# Designing a minibinder for a DUF2267 protein

The target is a DUF2267 domain-containing protein, or possibly one domain of it.

Target sequence: MDDNQFIDLVATRAGTSAEQATALTRATLTTLAERIDGGEARDLADQLPEALRPYAFGPGETAERFGLDVFVERVSGRAEVDVDQARDGVTAVLDVLREALAADAYEQVVAQLPGEFGEVADQSAPYVERTR

Starting binder sequence: SAEALYELIRAIREEIKKPRKKGQLNVVELLNKIRERIKELIGSPKEAEELFKKVEKAGLEEFAEPDPTIYALERAILEVVAEELAKVEAAEAQ

The two are predicted to dock like this:
Amino acid sequence: MDDNQFIDLVATRAGTSAEQATALTRATLTTLAERIDGGEARDLADQLPEALRPYAFGPGETAERFGLDVFVERVSGRAEVDVDQARDGVTAVLDVLREALAADAYEQVVAQLPGEFGEVADQSAPYVERTR
Amino acid sequence: SAEALYELIRAIREEIKKPRKKGQLNVVELLNKIRERIKELIGSPKEAEELFKKVEKAGLEEFAEPDPTIYALERAILEVVAEELAKVEAAEAQ
């Protein structure tokens, strides 16, 4: 998946322009790079389209431990959008990452995130009515 | 080189994350620290100064916005370095 395809998918799933999808993608990757350990951030960066790779470089080897609300607030600040738009963007980016990354690489990233992120990833999938 | 610019991204993010006295953001002090990191990592003094001017412009413009945040400032600075990295990687592929 190249960077144009990545951004187009994010734009579609977040319901935004390509420009805003770019900002949301970059902000989400930047925030993700500080939320996961340095080893996983490097593995993530290696599988990203070249234009997106710089944004997965974090400030250190040890992850900052924060929850979804702080994650979304940081994305909101970095992308300069409101919190609801940031939440939609994070959801869309994680969904596209699931398709873009090798399955084991994606699982390594998600394994470091608190369980509330799992609910976000499920909500990014195309709507399918479930009787559960 | 591309490697130097990736290391610069890491260094910039490290400087932004350092604790600040009383939570105050001194953008001039931050930009001076970033200049030092650019000089360390970019061997050509001319190229280092050219890159810093772009970083400084982006940082000061973002800080001049109403209600600036450290996250918006970081984004503005990182975008400058990422653009330079894209140019360097394109040139190295030739």
């Amino acid at each position: 998946m190249d960077d144009n395809q990545f951004i187009d998918l994010v734009a579609t799933r977040a319901g935004t322009s390509a420009e805003q999808a770019t900002a949301l993608t970059r902000a989400t990757l930047t925030t993700l790079a500080e939320r996961i350990d340095g080893g996983e951030a490097r593995d993530l960066a290696d599988q990203l389209p070249e234009a997106l790779r710089p944004y997965a470089f974090g400030p250190g080897e040890t992850a900052e431990r924060f929850g979804l609300d702080v994650f979304v607030e940081r994305v909101s600040g970095r992308a300069e959008v409101d919190v609801d738009q940031a939440r939609d963007g994070v959801t869309a980016v994680l969904d596209v990452l699931r398709e873009a990354l090798a399955a084991d690489a994606y699982e390594q990233v998600v394994a470091q995130l608190p369980g509330e992120f799992g609910e976000v990833a499920d909500q990014s999938a195309p709507y399918v009515e479930r009787t559960r | 080189s591309a490697e130097a610019l990736y290391e610069l991204i890491r260094a910039i993010r490290e400087e932004i994350k350092k604790p600040r006295k009383k939570g105050q953001l001194n953008v001039v002090e931050l930009l001076n620290k970033i200049r030092e990191r650019i000089k360390e990592l970019i061997g050509s003094p001319k190229e280092a100064e050219e890159l810093f001017k772009k970083v400084e412009k982006a940082g000061l413009e973002e800080f001049a916005e109403p209600d600036p945040t450290i996250y918006a400032l970081e984004r503005a600075i990182l975008e400058v370095v990422a653009e330079e990295l894209a140019k360097v990687e394109a040139a190295e592929a030739q």

The site spans helices and loops. Target P54, Y55, F57 and P59 offer nonpolar surface, while target R26, E34, E64, R74, R78 and E80 supply mixed charges. The binder faces them mainly with helices 1 and 4.

All structures and effects described here are predictions, with no binding measurements behind them. Each round makes one or more swaps in the baseline, the best design so far.

## Round 1

Binder E79, in helix 4, forms a salt bridge with target R26. What does E to D at position 79 do?

It is predicted to boost binding, and D79 joins the baseline. Aspartate keeps the salt bridge and adds a hydrogen bond to target Y55. The shorter side chain probably places its carboxylate where it can serve both partners.

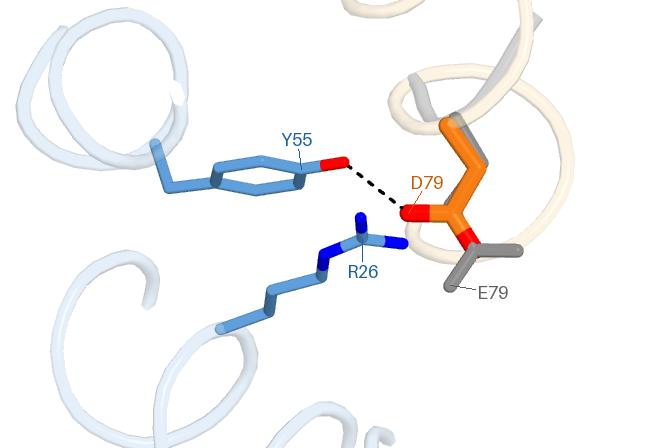
E to D at position 79, with the old side chain in gray, the new one in orange, and target R26 and Y55 in blue. These views use one predicted model apiece and draw its polar contacts as dashes; the text follows the consensus of the predictions, so the two can differ.

## Round 2

In helix 3, binder E62 lies near the like charge of target E80. How does E to N at position 62 fare?

Predicted affinity falls sharply, so E62 stays. Asparagine hardly reaches target E80. Removing a repulsion would ordinarily help, and the contacts do not explain this loss.

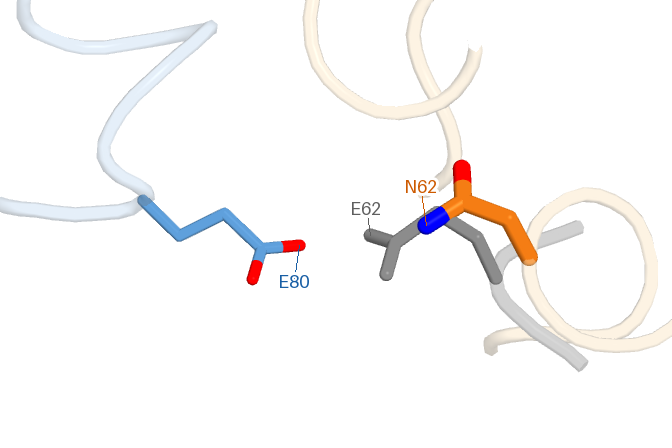
E to N at position 62, beside target E80.

## Round 3

In helix 1, binder E14 grazes target P59. Binder K17 rests on that proline and forms salt bridges with target E34 and E64, near the positive target R74 and R78. What follows from E to Q at position 14 with K to L at position 17?

Predicted affinity is about the same, and neither swap is kept. Both new residues lie against target P59, and Q14 hydrogen-bonds to its backbone. That bond and reduced repulsion may offset the lost salt bridges.

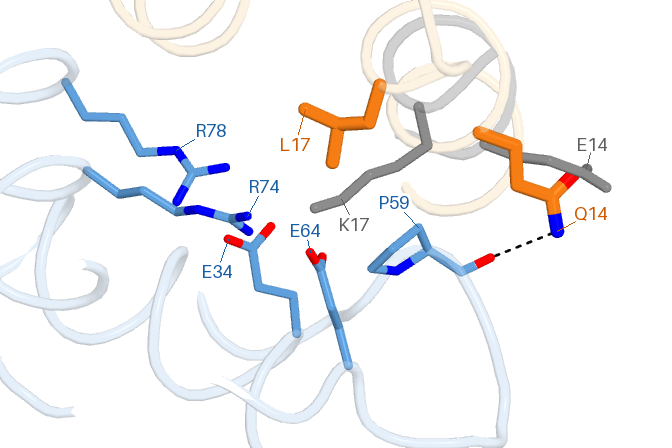
E to Q at position 14 and K to L at position 17, with target E34, P59 and E64.

## Round 4

Binder A72, in helix 4, sits against target E80. What is the effect of A to T at position 72?

Predicted affinity holds steady, and the baseline keeps alanine. Threonine touches the same residue, apparently without using its hydroxyl. Packing is lost between binder Y71 and target G77, and between binder R75 and target R78, at no evident cost.

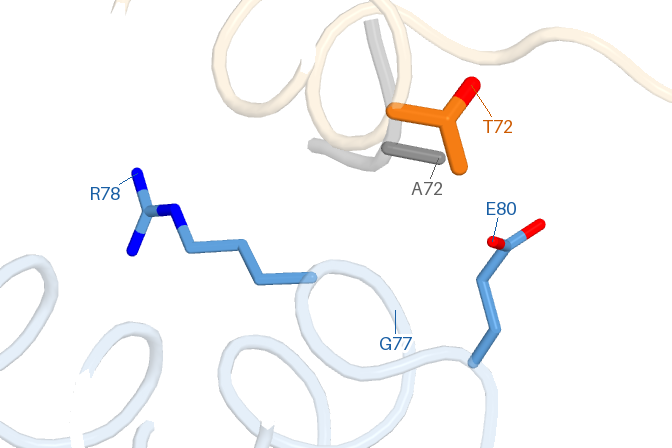
A to T at position 72, with target G77, R78 and E80.

## Round 5

Binder K17 pairs with target E34 and E64 and leans on target P59. What happens with K to Y at position 17?

The swap is predicted to diminish binding greatly and is dropped. Tyrosine trades those contacts for a hydrogen bond to target R78, against which binder R75 no longer packs. A rigid ring may fit poorly where flexible lysine did.

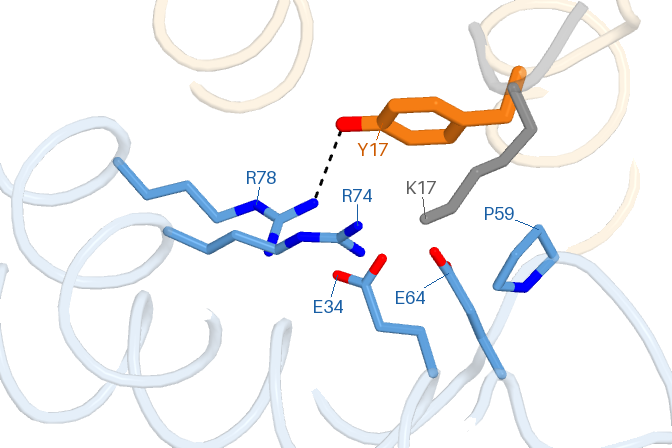
K to Y at position 17, with target E34, P59, E64 and R78.

## Round 6

Binder E14 only brushes target P59, and binder E62 faces the negative target E80. How does E to Q at position 14 perform alongside E to R at position 62?

Predicted affinity rises, and both swaps enter the baseline. Q14 nestles against target P59 and hydrogen-bonds to its backbone, while R62 turns repulsion from target E80 into a salt bridge. Either or both could account for the gain.

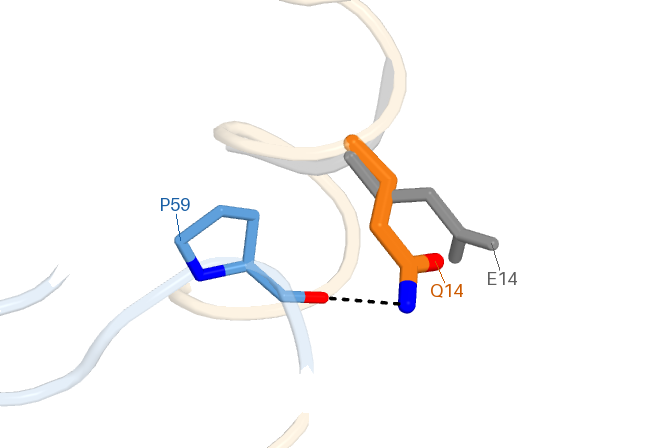
E to Q at position 14, beside target P59.

## Round 7

Binder K17 still bridges to target E34 and E64 and touches target P59. What does K to L at position 17 do alone?

Predicted affinity is essentially unchanged, so lysine remains. Leucine retains only the contact with target P59. Lysine's salt bridges may be worth little overall, because its charge also sits near target R74 and R78.

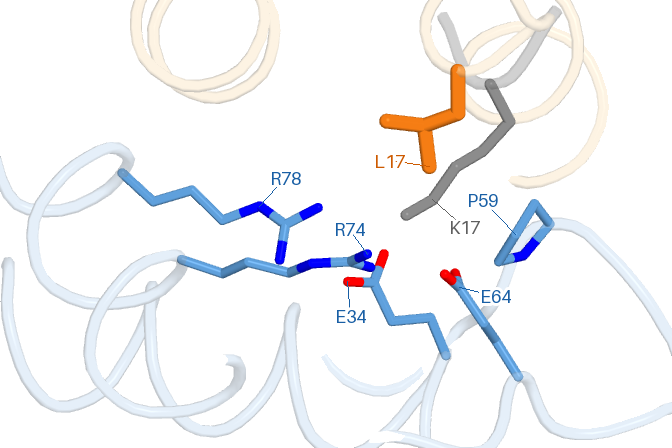
K to L at position 17, with target E34, P59, E64, R74 and R78.

## Round 8

Binder I9, in helix 1, contacts target P54 and F57, and binder R62 pairs with target E80. What comes of I to F at position 9 plus R to D at position 62?

Predicted affinity is much lower, and both are discarded. F9 lies on target P54 and Y55, while D62 makes no lasting contact. Binder R13 also loses target G58, and binder A82 loses target P54. The broken salt bridge, crowding by the ring, or both could be responsible.

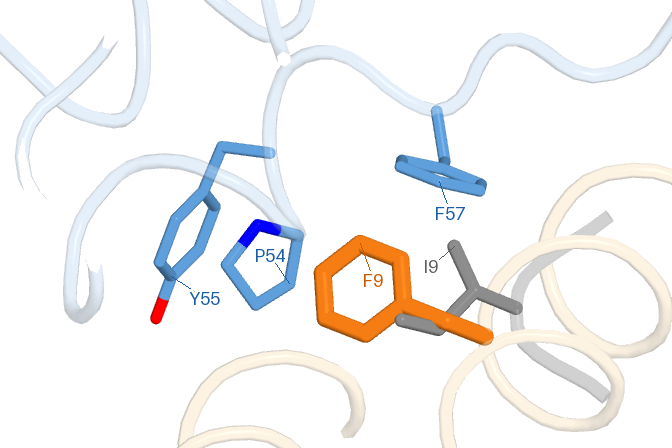
I to F at position 9, with target P54, Y55 and F57.

## Round 9

Binder D79 has a salt bridge to target R26 and a hydrogen bond to target Y55. How does D to H at position 79 compare?

Predicted affinity falls, and aspartate stays. Histidine hydrogen-bonds to target R26 but not Y55, and binder A72 and R75 lose packing contacts. The ring seems less able to engage both partners.

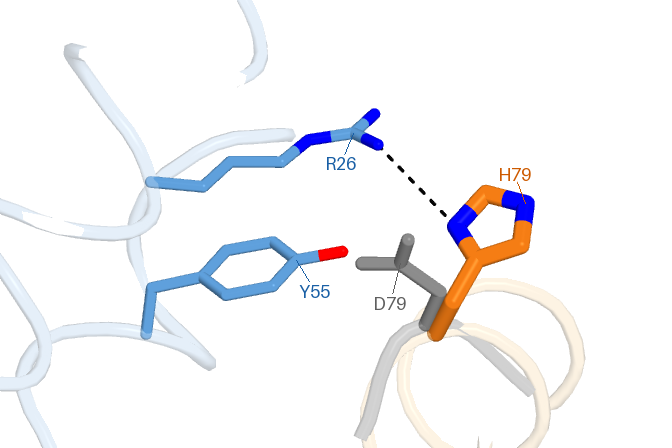
D to H at position 79, with target R26 and Y55.

## Round 10

From helix 1, binder R13 lies along target T30, G58 and P59, hydrogen-bonds to the T30 backbone and pairs with target E34. What results from R to H at position 13?

This swap is predicted to diminish binding and is not kept. Histidine still touches target G58 and P59 and bonds to the backbone of target F57, but loses T30 and E34. It probably lacks the reach and charge to replace arginine.

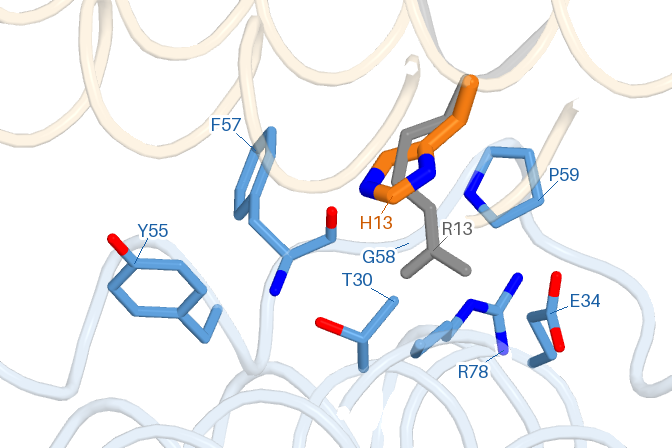
R to H at position 13, with target T30, E34, F57, G58 and P59.

## Round 11

Binder K21, in helix 1, has no consistent contact with the target. What does reversing its charge, K to E at position 21, do?

Predicted affinity stays level, and the baseline is unaltered. Glutamate finds no partner either, which is probably why the reversal matters so little.

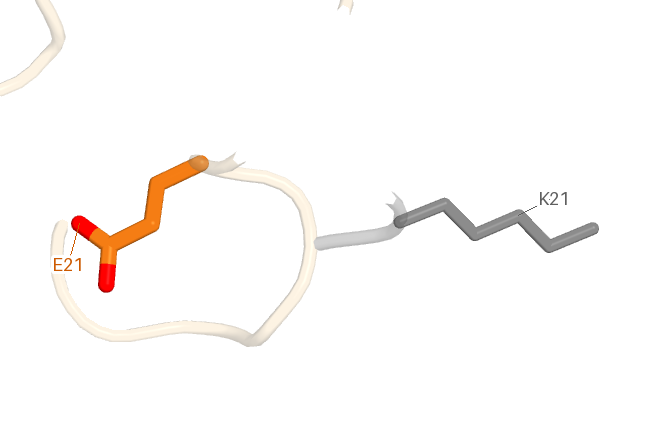
K to E at position 21, with the old binder overlaid on the new pose and no target residue near enough to draw.

## Round 12

Binder D79 links target R26 and Y55. What happens with D to K at position 79?

Predicted affinity is lower, so the swap is set aside. Lysine only skims those residues. The likely cause is that a long, positive side chain cannot pair with the arginine and misses the bond to the tyrosine.

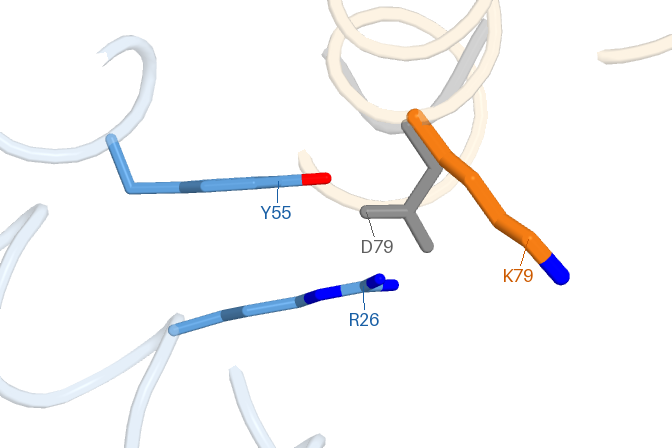
D to K at position 79, with target R26 and Y55.

## Round 13

Binder D79 again starts out bonded to target R26 and Y55. How does D to N at position 79 fare?

There is little change in predicted affinity, and D79 is retained. Asparagine hydrogen-bonds to both partners. This suggests that a short side chain engaging both matters more than a negative charge.

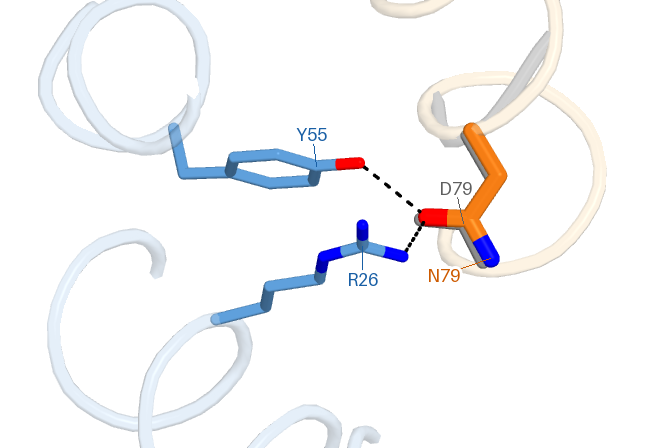
D to N at position 79, with target R26 and Y55.

## Round 14

Binder K17 rests against target E34 and P59, with salt bridges to target E34 and E64. What follows from K to F at position 17?

Predicted affinity falls steeply, and lysine stays. Phenylalanine merely grazes target R78, and binder R13 loses its packing against target T30 and G58. Since leucine is tolerated and tyrosine is not, aromatic bulk is a likelier cause than lost charge.

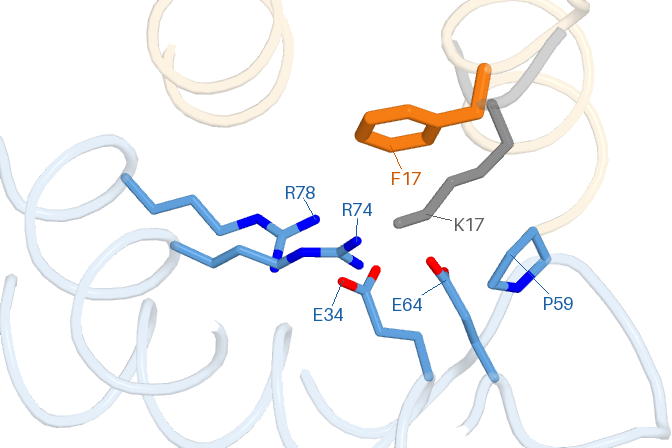
K to F at position 17, with target E34, P59, E64 and R78.

## Round 15

Binder P19, in helix 1, makes no lasting contact with the target. What is the effect of P to V at position 19?

Predicted affinity is higher, and V19 joins the baseline. Valine has no stable contact either, but neighboring binder R20 gains salt bridges to target E34 and E64, despite nearing target R74. Binder K17 gives up its bridge to E64. Proline distorts helices, so replacing it may let R20 settle toward the target.

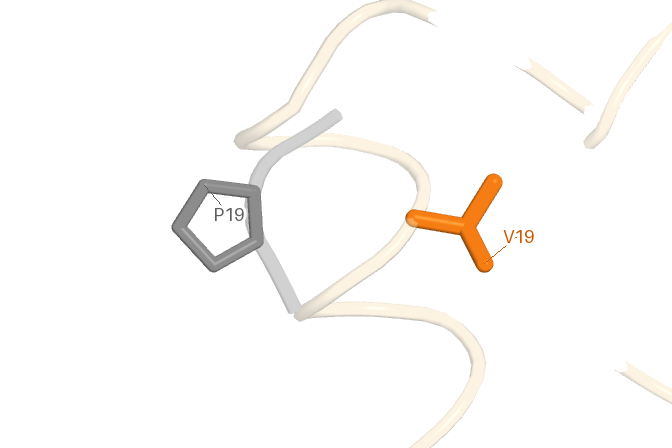
P to V at position 19, with the old binder overlaid on the new pose and no target residue near enough to draw.

## Round 16

Binder R62 pairs with target E80, and binder D79 holds target R26 and Y55. What comes of R to E at position 62 together with D to A at position 79?

The pair is predicted to diminish binding severely, and neither is adopted. E62 brings like charge back beside target E80, and binder A79 scarcely reaches target Y55. Binder R75 gains a hydrogen bond to the backbone of target R78, apparently too little to compensate. Each swap's share of the loss is unknown.

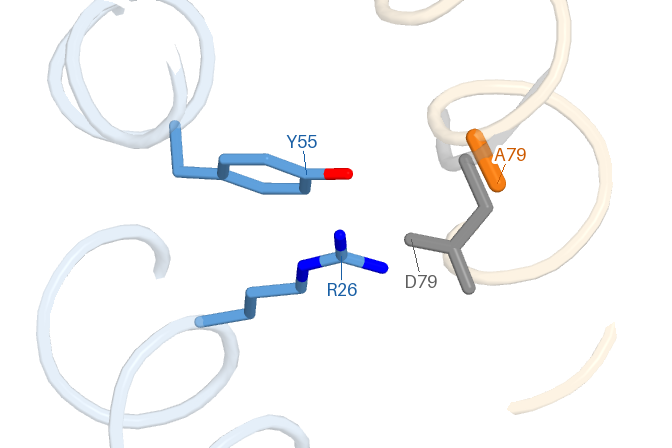
D to A at position 79, with target R26 and Y55.

## Round 17

Binder Y6, in helix 1, covers target R53, P54 and F57. Binder Y71, in helix 4, lies across target R74, G77 and R78 and hydrogen-bonds to R74. How does Y to F at position 6 perform with Y to Q at position 71?

Predicted affinity is far lower, so both tyrosines remain. F6 touches only target F57, and Q71 keeps target G77 and R78 but loses R74. Reduced contact at either position could explain the result.

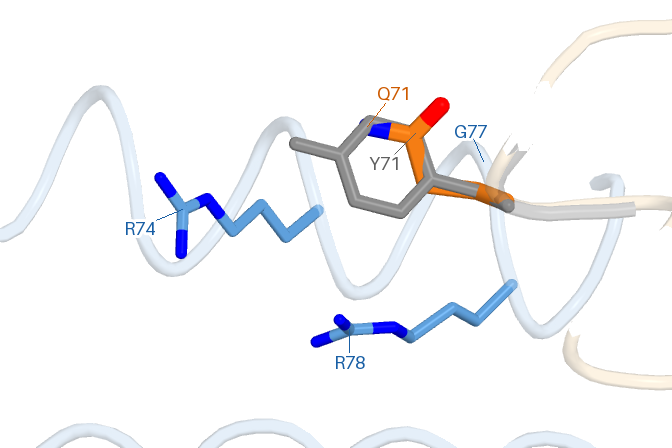
Y to Q at position 71, with target R74, G77 and R78.

## Round 18

Binder I9 now sits against target P54. What does I to V at position 9 do?

Predicted affinity is much the same, and isoleucine stays. Valine contacts target F57 instead, while binder R10 loses a hydrogen bond to the backbone of target G58. This nonpolar patch seems to accept either branched side chain.

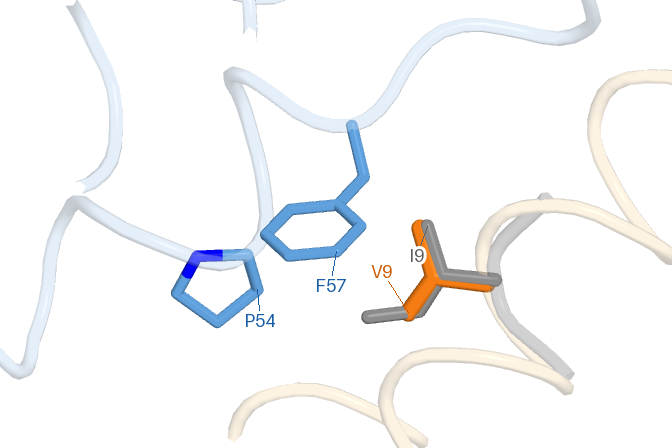
I to V at position 9, with target P54 and F57.

## Round 19

Binder Y71 spans target R74, G77 and R78. One turn along, binder R75 forms a salt bridge with target E80 and bonds to the backbone of target A79. What results from Y to Q at position 71 with R to N at position 75?

Predicted affinity falls a long way, and the baseline stands. Q71 again loses target R74, and N75 gives up arginine's bonds, only brushing target R78. Both designs containing Q71 fare badly, which casts suspicion on it, but it is never tested alone.

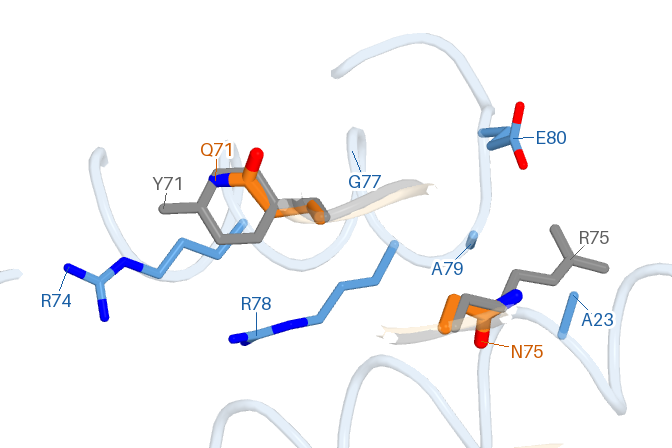
Y to Q at position 71 and R to N at position 75, with target R74, G77, R78, A79 and E80.

## The best design

The best design is the baseline from round 15, with far higher predicted affinity than the start. It carries E to Q at position 14, P to V at position 19, E to R at position 62 and E to D at position 79.

Final binder sequence: SAEALYELIRAIRQEIKKVRKKGQLNVVELLNKIRERIKELIGSPKEAEELFKKVEKAGLERFAEPDPTIYALERAILDVVAEELAKVEAAEAQ

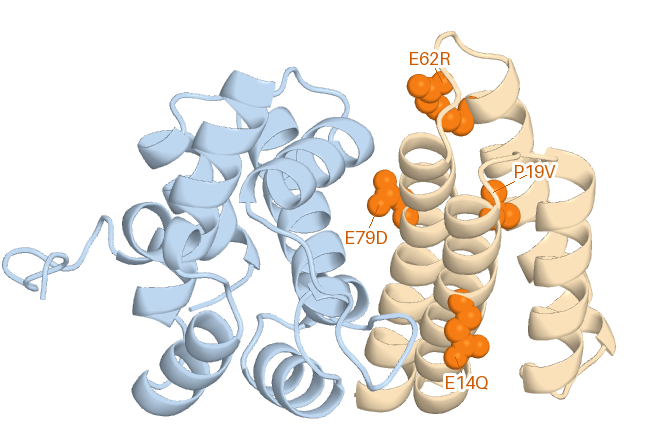
The whole final complex, with the target in pale blue, the binder in pale orange and side chains that differ from the start as orange spheres.

## What this target wants from a binder

In binder helix 1, the predictions favor a long, positive side chain at position 13, reaching target T30 and E34. Isoleucine or valine at position 9 suits the patch around target P54 and F57, and position 17 accepts lysine or leucine. Valine is preferred to proline at position 19, probably because it helps binder R20 reach target E34 and E64.

In helix 4, position 79 calls for a short polar residue, aspartate or asparagine, that bonds to both target R26 and Y55.

Other preferences rest on paired swaps, so individual contributions are uncertain. The predictions favor binder Q14 against target P59 together with binder R62 opposite target E80. They also favor keeping binder Y6 on the nonpolar patch, binder Y71 across target R74 and R78, and binder R75 beside target E80.

The predictions argue against aromatic rings at binder position 17, histidine at 13, histidine or lysine at 79, and asparagine at 62. Acidic residues at 62 also look unfavorable, though that evidence comes only from combined swaps.